# A nanobody against the glutamine amidotransferase domain of aminodeoxychorismate synthase

The target was the type-1 glutamine amidotransferase domain of aminodeoxychorismate synthase from *Streptomyces griseus*.

Target sequence: RTLLVDNYDSFTYNLFHYLSRANGREPEVIRNDDPAWRPGLLDAFDNVVLSPGPGTPHRPADFGLCARIAEEGRLPVLGVCLGHQGMALAHGARVGRAPEPRHGRTSAVRHDGTGLFEGLPQPLEVVRYHSLAVTELPPELEATAWSEDGVLMALRHRTLPLWGVQFHPESIGTQDGHRLLANFRDLTERHGRT

Starting nanobody: EVQLVESGGGLVRAGGSLRLSCAASLRSSDLYINWMGWFRQDPGKEREFVAAIVALGNRTSYPDSVKGRFTISKDNARNAVYLQMNNLKPEDTAVYYCAVEVFDDDDEDYYEYWGQGTQVTVSS

This is the structural model for those sequences.
């Protein structure tokens, strides 16, 4: 069971659909400022997905309760775009201006072929919607993918079950977005068996 | 622009405790704190990192020389940071500086600001 935390993203339905297909069941959706939130809510779920959204992860209102979830790492977490940036920021990364803003354009991404990227094409064609990017990583995080123009496009935490992608797997223009989300499901299952 | 107001320094005997405070005033709604922290400097030496805490989340960082004795905490609503210093030793004597890094949403870049420092003296 997936909890999808919505950062007021215009395209949350696409991510909802992709997750439903990957898991064979619909995710439960809450907003990043849901008044009914409590830490015990996570006990009912196997993993969490932090959605894209407008604004910047530096602004508390734009990232909301995602920050607590991303920091704690109680369950497997996948951060997408804003979710990726906020997760990185919560663990001490730097998020700043990308060399060029990208809004609906595709890029080739070189990746490590593991985890989220297991079995995916190399390079992978992805859709990008961002002006900010993760620019510096703390020792606890490691990059797992890069664009041709040197932008960090994916990361994982070395010890916690946290993954992030800067690009949009839920976009029709992203190659094998469904497979990436199925890989996140597989990573969740492995985490639960250990 | 960012202004830092520090307090809490002073003279204390070895084994004693002090609590330093620092509050940041942000002059623009486009400024967001990335982290706040404390550094210290002995006369004639380089400035030494003491403690930091991120604004988003609760990640803290300390060098081995103070780990277990010093605790940094924050109050995000007040843009304030606190350093609880326990079991103080004469070698902790220094000027302690509050520091903040802010992200400026207007130009999407980071800036560091520093306090004027407060003296901590630990007598044997």
């Amino acid at each position: 069971r997936t909890l999808l935390v919505d950062n007021y993203d215009s395209f949350t339905y696409n991510l909802f659909h992709y997750l439903s297909r990957a898991n064979g069941r619909e995710p439960e959706v809450i907003r990043n400022d849901d008044p009914a939130w409590r830490p015990g809510l996570l006990d009912a779920f196997d993993n969490v997905v932090l959605s894209p959204g407008p604004g910047t992860p530096h602004r508390p209102a734009d990232f909301g309760l995602c920050a607590r979830i991303a920091e704690e790492g109680r369950l497997p977490v996948l951060g997408v775009c804003l979710g990726h940036q906020g997760m990185a920021l919560a663990h001490g990364a730097r998020v700043g201006r990308a060399p060029e803003p990208r809004h609906g354009r595709t890029s080739a991404v070189r990746h490590d072929g593991t985890g989220l990227f297991e079995g995916l094409p190399q390079p992978l064609e992805v859709v990008r919607y961002h002006s900010l990017a993760v620019t510096e990583l703390p020792p606890e995080l490691e990059a797992t993918a890069w664009s041709e123009d040197g932008v960090l496009m994916a990361l994982r935490h070395r010890t916690l079950p946290l993954w992030g992608v800067q690009f949009h797997p839920e976009s029709i223009g992203t190659q094998d977005g469904h497979r990436l989300l199925a890989n996140f499901r597989d990573l969740t299952e492995r985490h639960g068996r250990t | 622009e960012v202004q830092l107001v520090e307090s809490g320094g002073g003279l204390v005997r070895a084994g004693g405790s002090l609590r330093l405070s620092c509050a940041a005033s942000l002059r623009s709604s486009d400024l967001y704190i990335n982290w706040m922290g404390w550094f210290r400097q002995d006369p004639g030496k380089e400035r030494e990192f003491v403690a930091a805490i991120v604004a988003l989340g609760n990640r803290t960082s300390y060098p081995d020389s103070v780990k277990g004795r010093f605790t940094i905490s924050k109050d995000n609503a007040r843009n304030a940071v606190y350093l609880q210093m326990n079991n103080l030793k004469p070698e902790d004597t220094a000027v302690y500086y509050c520091a903040v890094e802010v992200f400026d949403d207007d130009d999407e870049d980071y800036y560091e600001y520093w306090g004027q420092g407060t003296q901590v003296t630990v007598s044997s």

The site combined a target loop bearing H58, R59 and P60, a helical surface including F63, A67, E71, L89, A90 and H91, and a strand running from R94 to R97. Binder Y32, in CDR1, lay against the loop. CDR2 met the helices and reached target E140, while CDR3 engaged the strand and target H58 and L132.

All structures and effects on binding described here came from computation rather than experiment. Numbering is sequential along each chain and follows no antibody scheme. Every mutation was in the binder, and each design was made from the running best and compared with it.

## Design 1: R59Y and D105Q

R59Y in CDR2 with D105Q in CDR3 was computed to be favorable, and both were carried forward. The arginine had formed a salt bridge with target E140 and a hydrogen bond to the target H91 backbone. Tyrosine instead lay against target H91, G92 and E140, hydrogen-bonding to the last. Q105 settled against target T56, which aspartate had only grazed. Either gain in packing could have helped.

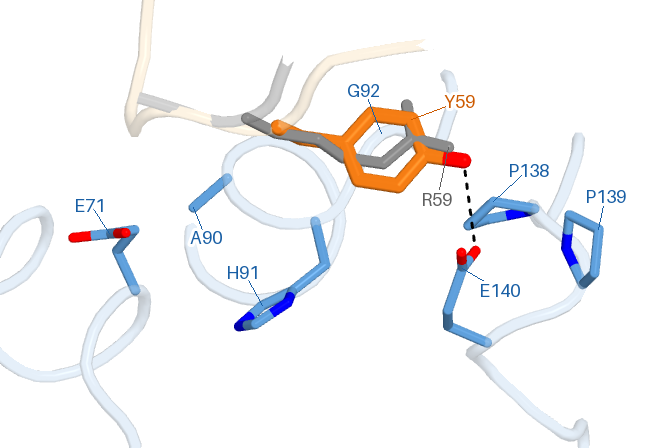
R59Y near target H91, G92 and E140, with the old side chain in gray, the new one in orange and target residues in blue. The close-ups each come from a single predicted structure, whose polar contacts are dashed; the text goes by what most predictions agree on, which may be fewer bonds.

## Design 2: Y32A and E101V

Combining Y32A in CDR1 with E101V in CDR3 was computed to be strongly unfavorable. Y32 had covered target H58, R59 and P60 and hydrogen-bonded to that arginine, while E101 had made a salt bridge with target R94. The variant could not be placed reliably. Neither new side chain could supply those polar interactions, but the two losses were not separated.

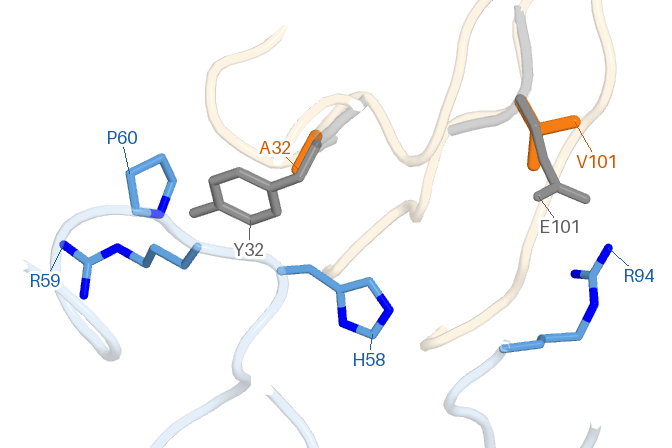
Y32A and E101V laid onto the earlier design's pose, beside target H58, R59, P60 and R94.

## Design 3: Y32P

Y32P was computed to be about neutral and was not adopted. Proline retained contact with target H58 and R59 but gave up target P60 and the tyrosine's hydrogen bond. Binder Q105 gained a hydrogen bond to target R59, which may have compensated.

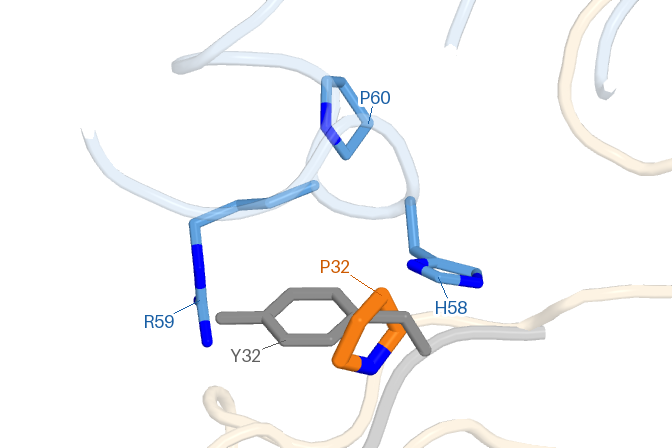
Y32P beside target H58, R59 and P60.

## Design 4: Y59F and E108V

The pair Y59F and E108V was computed to be unfavorable. F59 preserved the ring's packing but lacked the hydroxyl that had bonded to target E140. In CDR3, V108 still touched target R97, but hydrogen bonds to target R97 and S131 disappeared, as did contact with target L132. Lost polar interactions at either position could explain the decline.

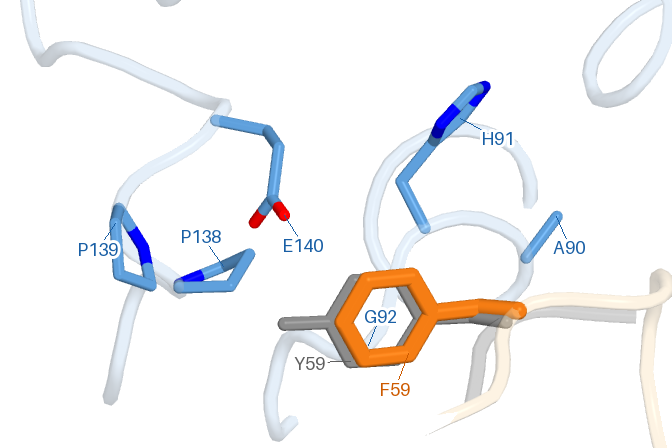
Y59F next to target H91, G92 and E140.

## Design 5: L56R and E108Q

Together, L56R in CDR2 and E108Q in CDR3 were computed to be unfavorable. Leucine had occupied a nonpolar patch formed by target F63, A67, G86, L89 and A90, plausibly a poor setting for a charged arginine. Glutamine also removed a negative charge near target R97. No dependable pose emerged to support either explanation.

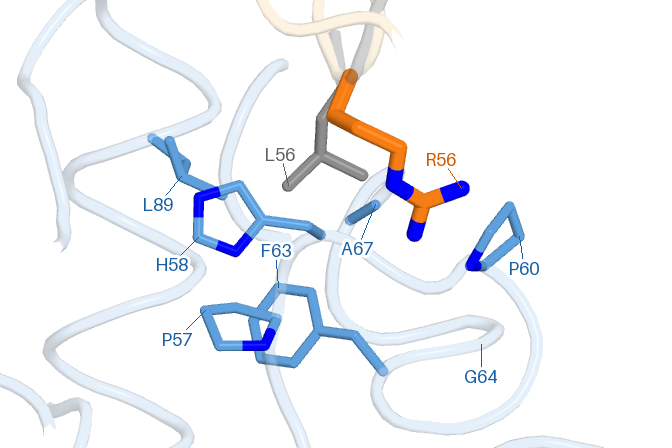
L56R among target P60, F63, A67 and L89.

## Design 6: Y32D

On its own, Y32D was computed to be strongly unfavorable. The binding geometry became uncertain, leaving the new contacts unknown. Since proline had been tolerated, the target loop from H58 to P60 may have needed a nonpolar surface to rest against, which aspartate could not offer despite its possible attraction to target R59.

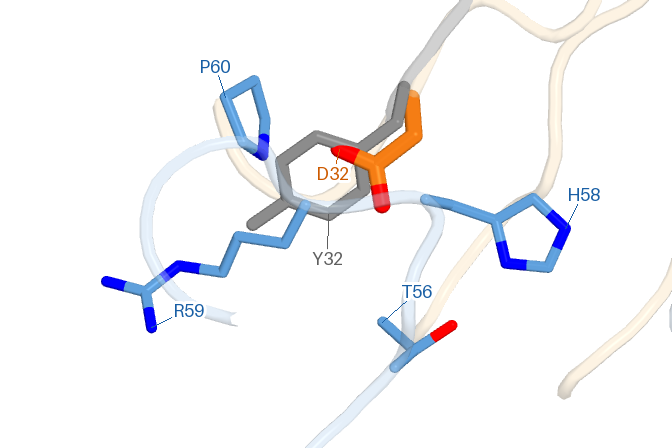
Y32D laid onto the earlier design's pose, with target T56, H58, R59 and P60.

## Design 7: F103Y and Y110E

Two CDR3 mutations, F103Y and Y110E, were computed to be highly unfavorable in combination. F103 had rested on target T56 and H58. Y110 had contacted target H58, R94 and V95, with hydrogen bonds to the histidine and the valine backbone. Losing that ring was a plausible cause, although the variant had no trustworthy pose and the hydroxyl added at position 103 might also have mattered.

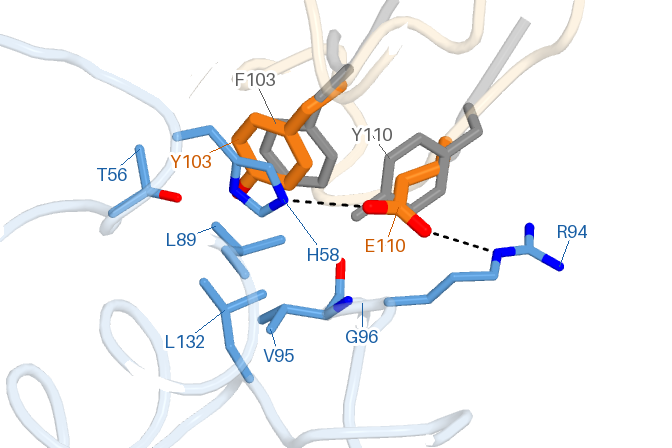
Y110E and F103Y with target T56, H58, R94, V95 and L132.

## Design 8: L56I and Y110F

The design carrying L56I and Y110F was computed to be favorable and became the running best. Isoleucine kept target F63, L89 and A90 while exchanging target A67 and G86 for H58 and P60. F110 lay on target R94 and G96 without the tyrosine's hydrogen bonds, and binder Y32 lost contact with target P60. A better nonpolar fit at either mutated position may have outweighed these losses.

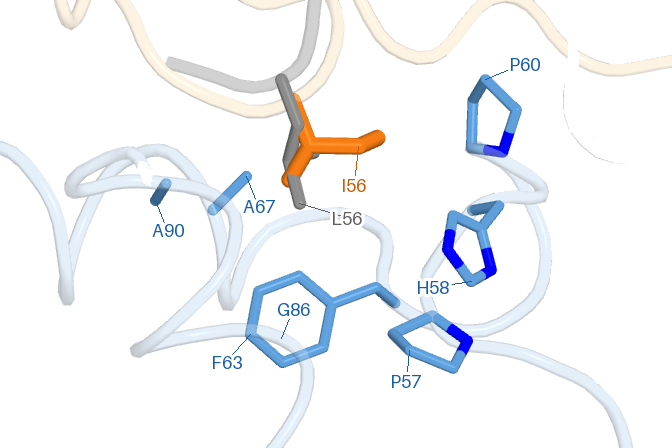
L56I amid target H58, P60, F63, A67 and A90.

## Design 9: F110D

F110D was computed to be unfavorable by a wide margin. Aspartate formed a salt bridge with target R94 but surrendered the ring's packing against target R94 and G96. This stretch of strand appeared to reward a broad nonpolar face over a complementary charge, which is costly to strip of water.

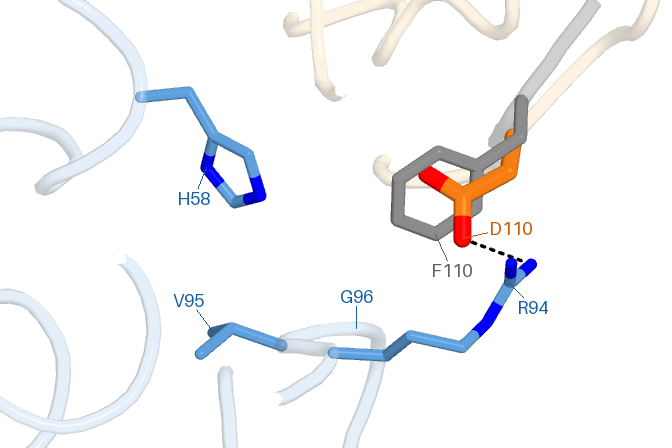
F110D beside target H58, R94, V95 and G96.

## Design 10: N34D and Y59G

When N34D in CDR1 accompanied Y59G in CDR2, the effect was computed to be strongly unfavorable. N34 had only brushed target H58 and L89, whereas Y59 had covered target H91, G92 and E140. The complex could not be modelled with confidence. Glycine removed the ring and may have loosened the backbone, but harm from the new charge at position 34 could not be excluded.

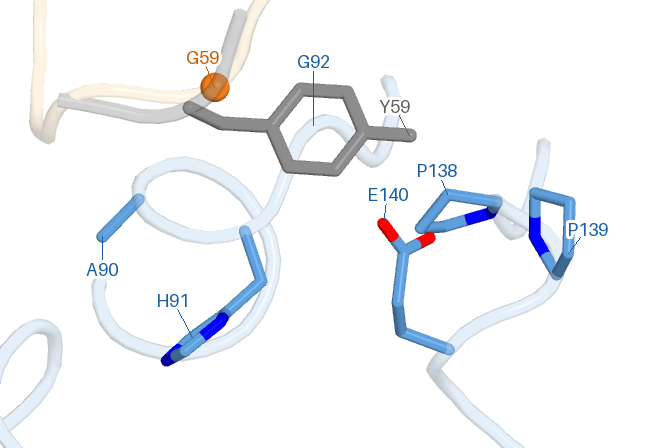
Y59G near target H91, G92 and E140.

## Design 11: F103H and F110Y

F103H, paired with the reversion F110Y, was computed to be highly unfavorable. F103 had spanned target T56, H58 and L132, and F110 had met target R94 and G96. Both replacements were more polar rings, perhaps less suited to these packing roles, though no reliable structure showed where they went.

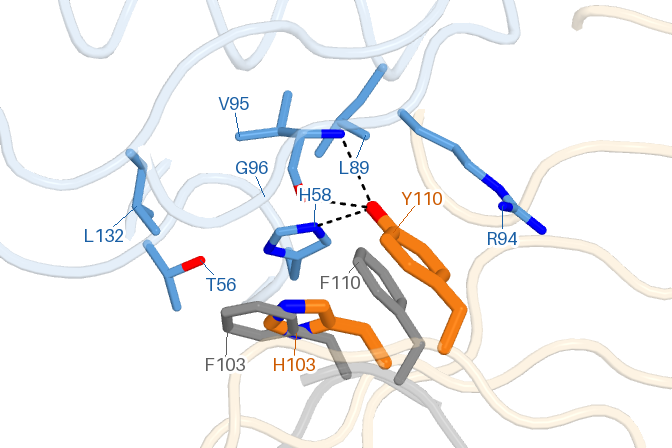
F110Y and F103H with target T56, H58, R94, G96 and L132.

## Design 12: G57S

In CDR2, G57S was computed to be favorable and joined the running best. Glycine had scarcely reached the target, whereas serine contacted target E71 and A90 and hydrogen-bonded to the alanine's backbone. This small anchor apparently outweighed two losses: binder I56 left target F63, and binder N58 kept only its backbone bond to target E71.

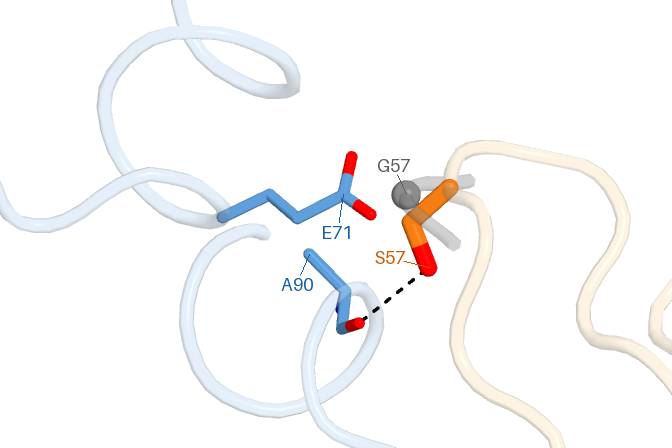
G57S beside target E71 and A90.

## Design 13: N58T

The neighboring mutation N58T was computed to make little difference, so asparagine stayed. Threonine preserved the backbone hydrogen bond to target E71 and added packing and a side-chain bond to it. The added contacts did not explain the unchanged outcome.

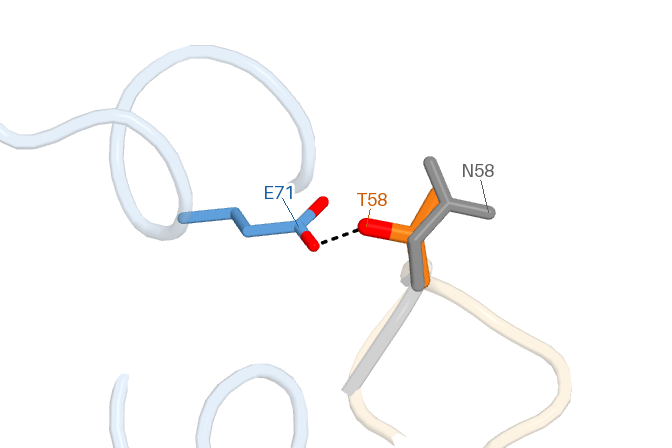
N58T next to target E71.

## Design 14: F103Q and D107S

The CDR3 pair F103Q and D107S was computed to be strongly unfavorable. Glutamine replaced the ring that had lain against target T56, H58 and L132, and no convincing pose was found. D107 had bonded to target R97 through its backbone, which serine could in principle also do. Suspicion therefore fell on the lost ring, although the lost charge might have contributed.

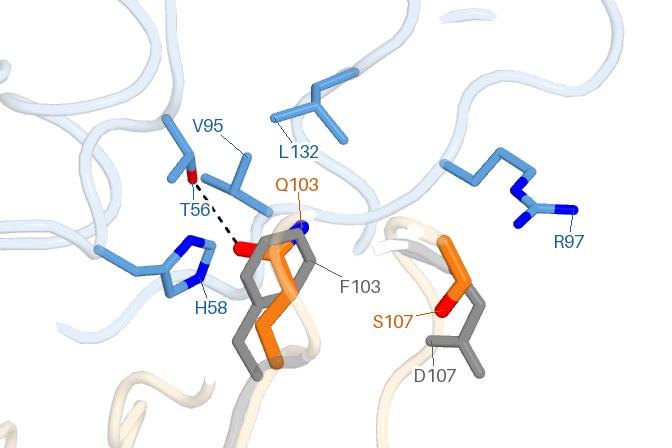
F103Q and D107S with target T56, H58, R97 and L132.

## Design 15: F110Y

Made alone, F110Y was computed to be unfavorable. Tyrosine kept target R94 and V95, traded target G96 for H58, and regained hydrogen bonds to target H58 and the V95 backbone. Those bonds may not have repaid the cost of removing water from the hydroxyl. The comparison suggested that phenylalanine had contributed to the gain in design 8.

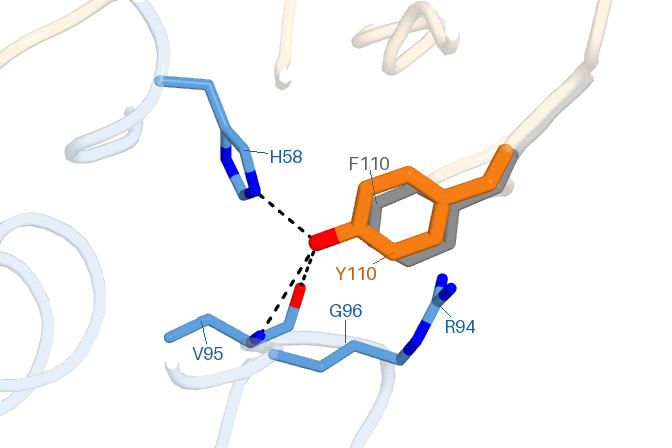
F110Y against target H58, R94, V95 and G96.

## Design 16: Y59R and F103Y

Reverting with Y59R while adding F103Y was computed to be unfavorable. Arginine recovered its salt bridge with target E140 and its bond to the target H91 backbone, and its own backbone bonded to target E71. However, packing on target G92 and E140 was lost, and Y103 no longer reached target L132. Reduced packing at either position may have outweighed the polar gains.

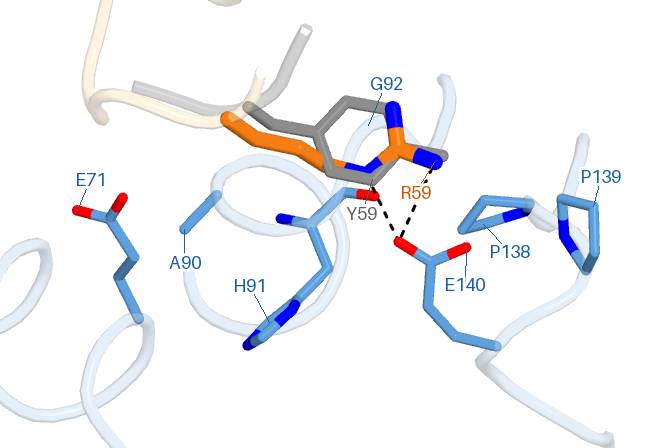
Y59R among target E71, H91, G92 and E140.

## Design 17: N58R

N58R was computed to be essentially neutral and was not retained. Arginine kept the backbone bond to target E71 and added salt bridges with target E71 and E72, but it also approached target R68. Repulsion, or the cost of ordering a long side chain, may have cancelled the attraction.

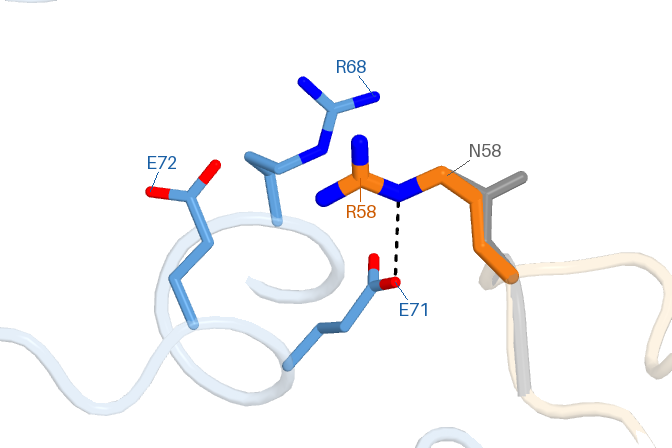
N58R near target R68, E71 and E72.

## Design 18: D30R and E112K

Two charge reversals, D30R in CDR1 and E112K in CDR3, were computed to be favorable, and both were kept. Neither position touched the target consistently before or after, so contacts did not explain the gain. Altered loop conformation or longer-range electrostatics remained possibilities.

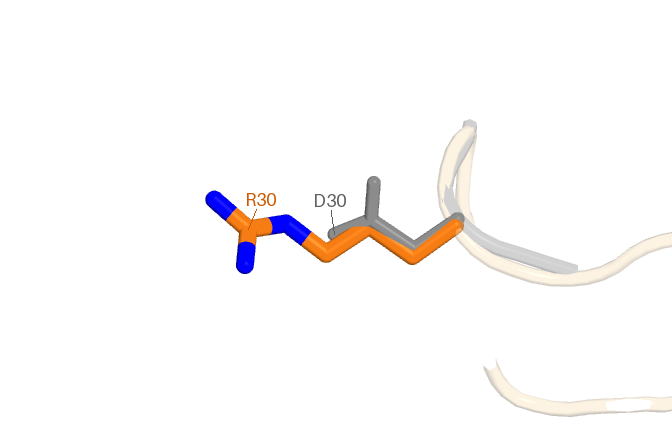
D30R, with no target residue close enough to be drawn.

## The final design

Design 18 was the overall best. It carried D30R, L56I, G57S, R59Y, D105Q, Y110F and E112K, had a confidently predicted interface, and was computed to be far more favorable than the starting nanobody.

Final sequence: EVQLVESGGGLVRAGGSLRLSCAASLRSSRLYINWMGWFRQDPGKEREFVAAIVAISNYTSYPDSVKGRFTISKDNARNAVYLQMNNLKPEDTAVYYCAVEVFDQDDEDFYKYWGQGTQVTVSS

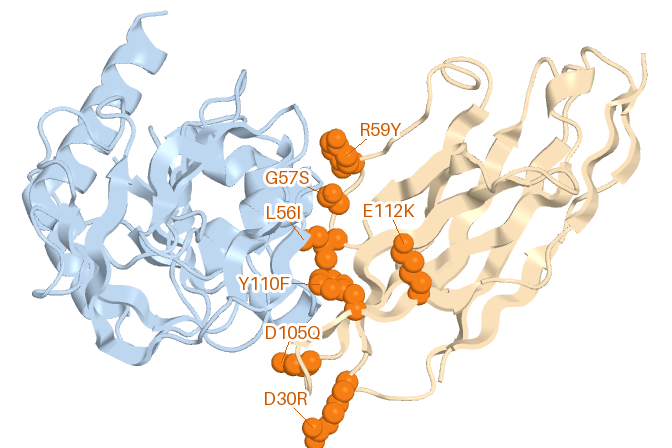
The whole final complex, with the target in pale blue, the binder in pale orange and side chains that differ from the start as orange spheres.

## What the target asked of a binder

In CDR3, the predictions favored nonpolar rings. The clearest case was binder F110 against target R94, V95 and G96, where tyrosine was worse and aspartate much worse. F103 against target T56, H58 and L132 also appeared worth preserving, although it was only changed alongside other residues. Around these rings, binder E101 and D109 formed salt bridges with target R94 and R97 respectively, E108 bonded to target S131, and Q105 rested on target T56.

In CDR2, the predictions favored an aliphatic side chain at position 56 against target L89 and A90, a serine at 57 bonding to the target backbone, and a tyrosine at 59 reaching target E140. Only the serine's benefit was isolated. In CDR1, position 32 accepted tyrosine or proline against target H58 and R59. Away from the interface, basic residues at binder positions 30 and 112 were favored as a pair.

The predictions argued against aspartate at binder positions 32 and 110, and against giving up ring packing for a salt bridge. Additional polar contacts alone were a poor guide, since they brought no computed benefit at position 58 and accompanied a loss at position 110.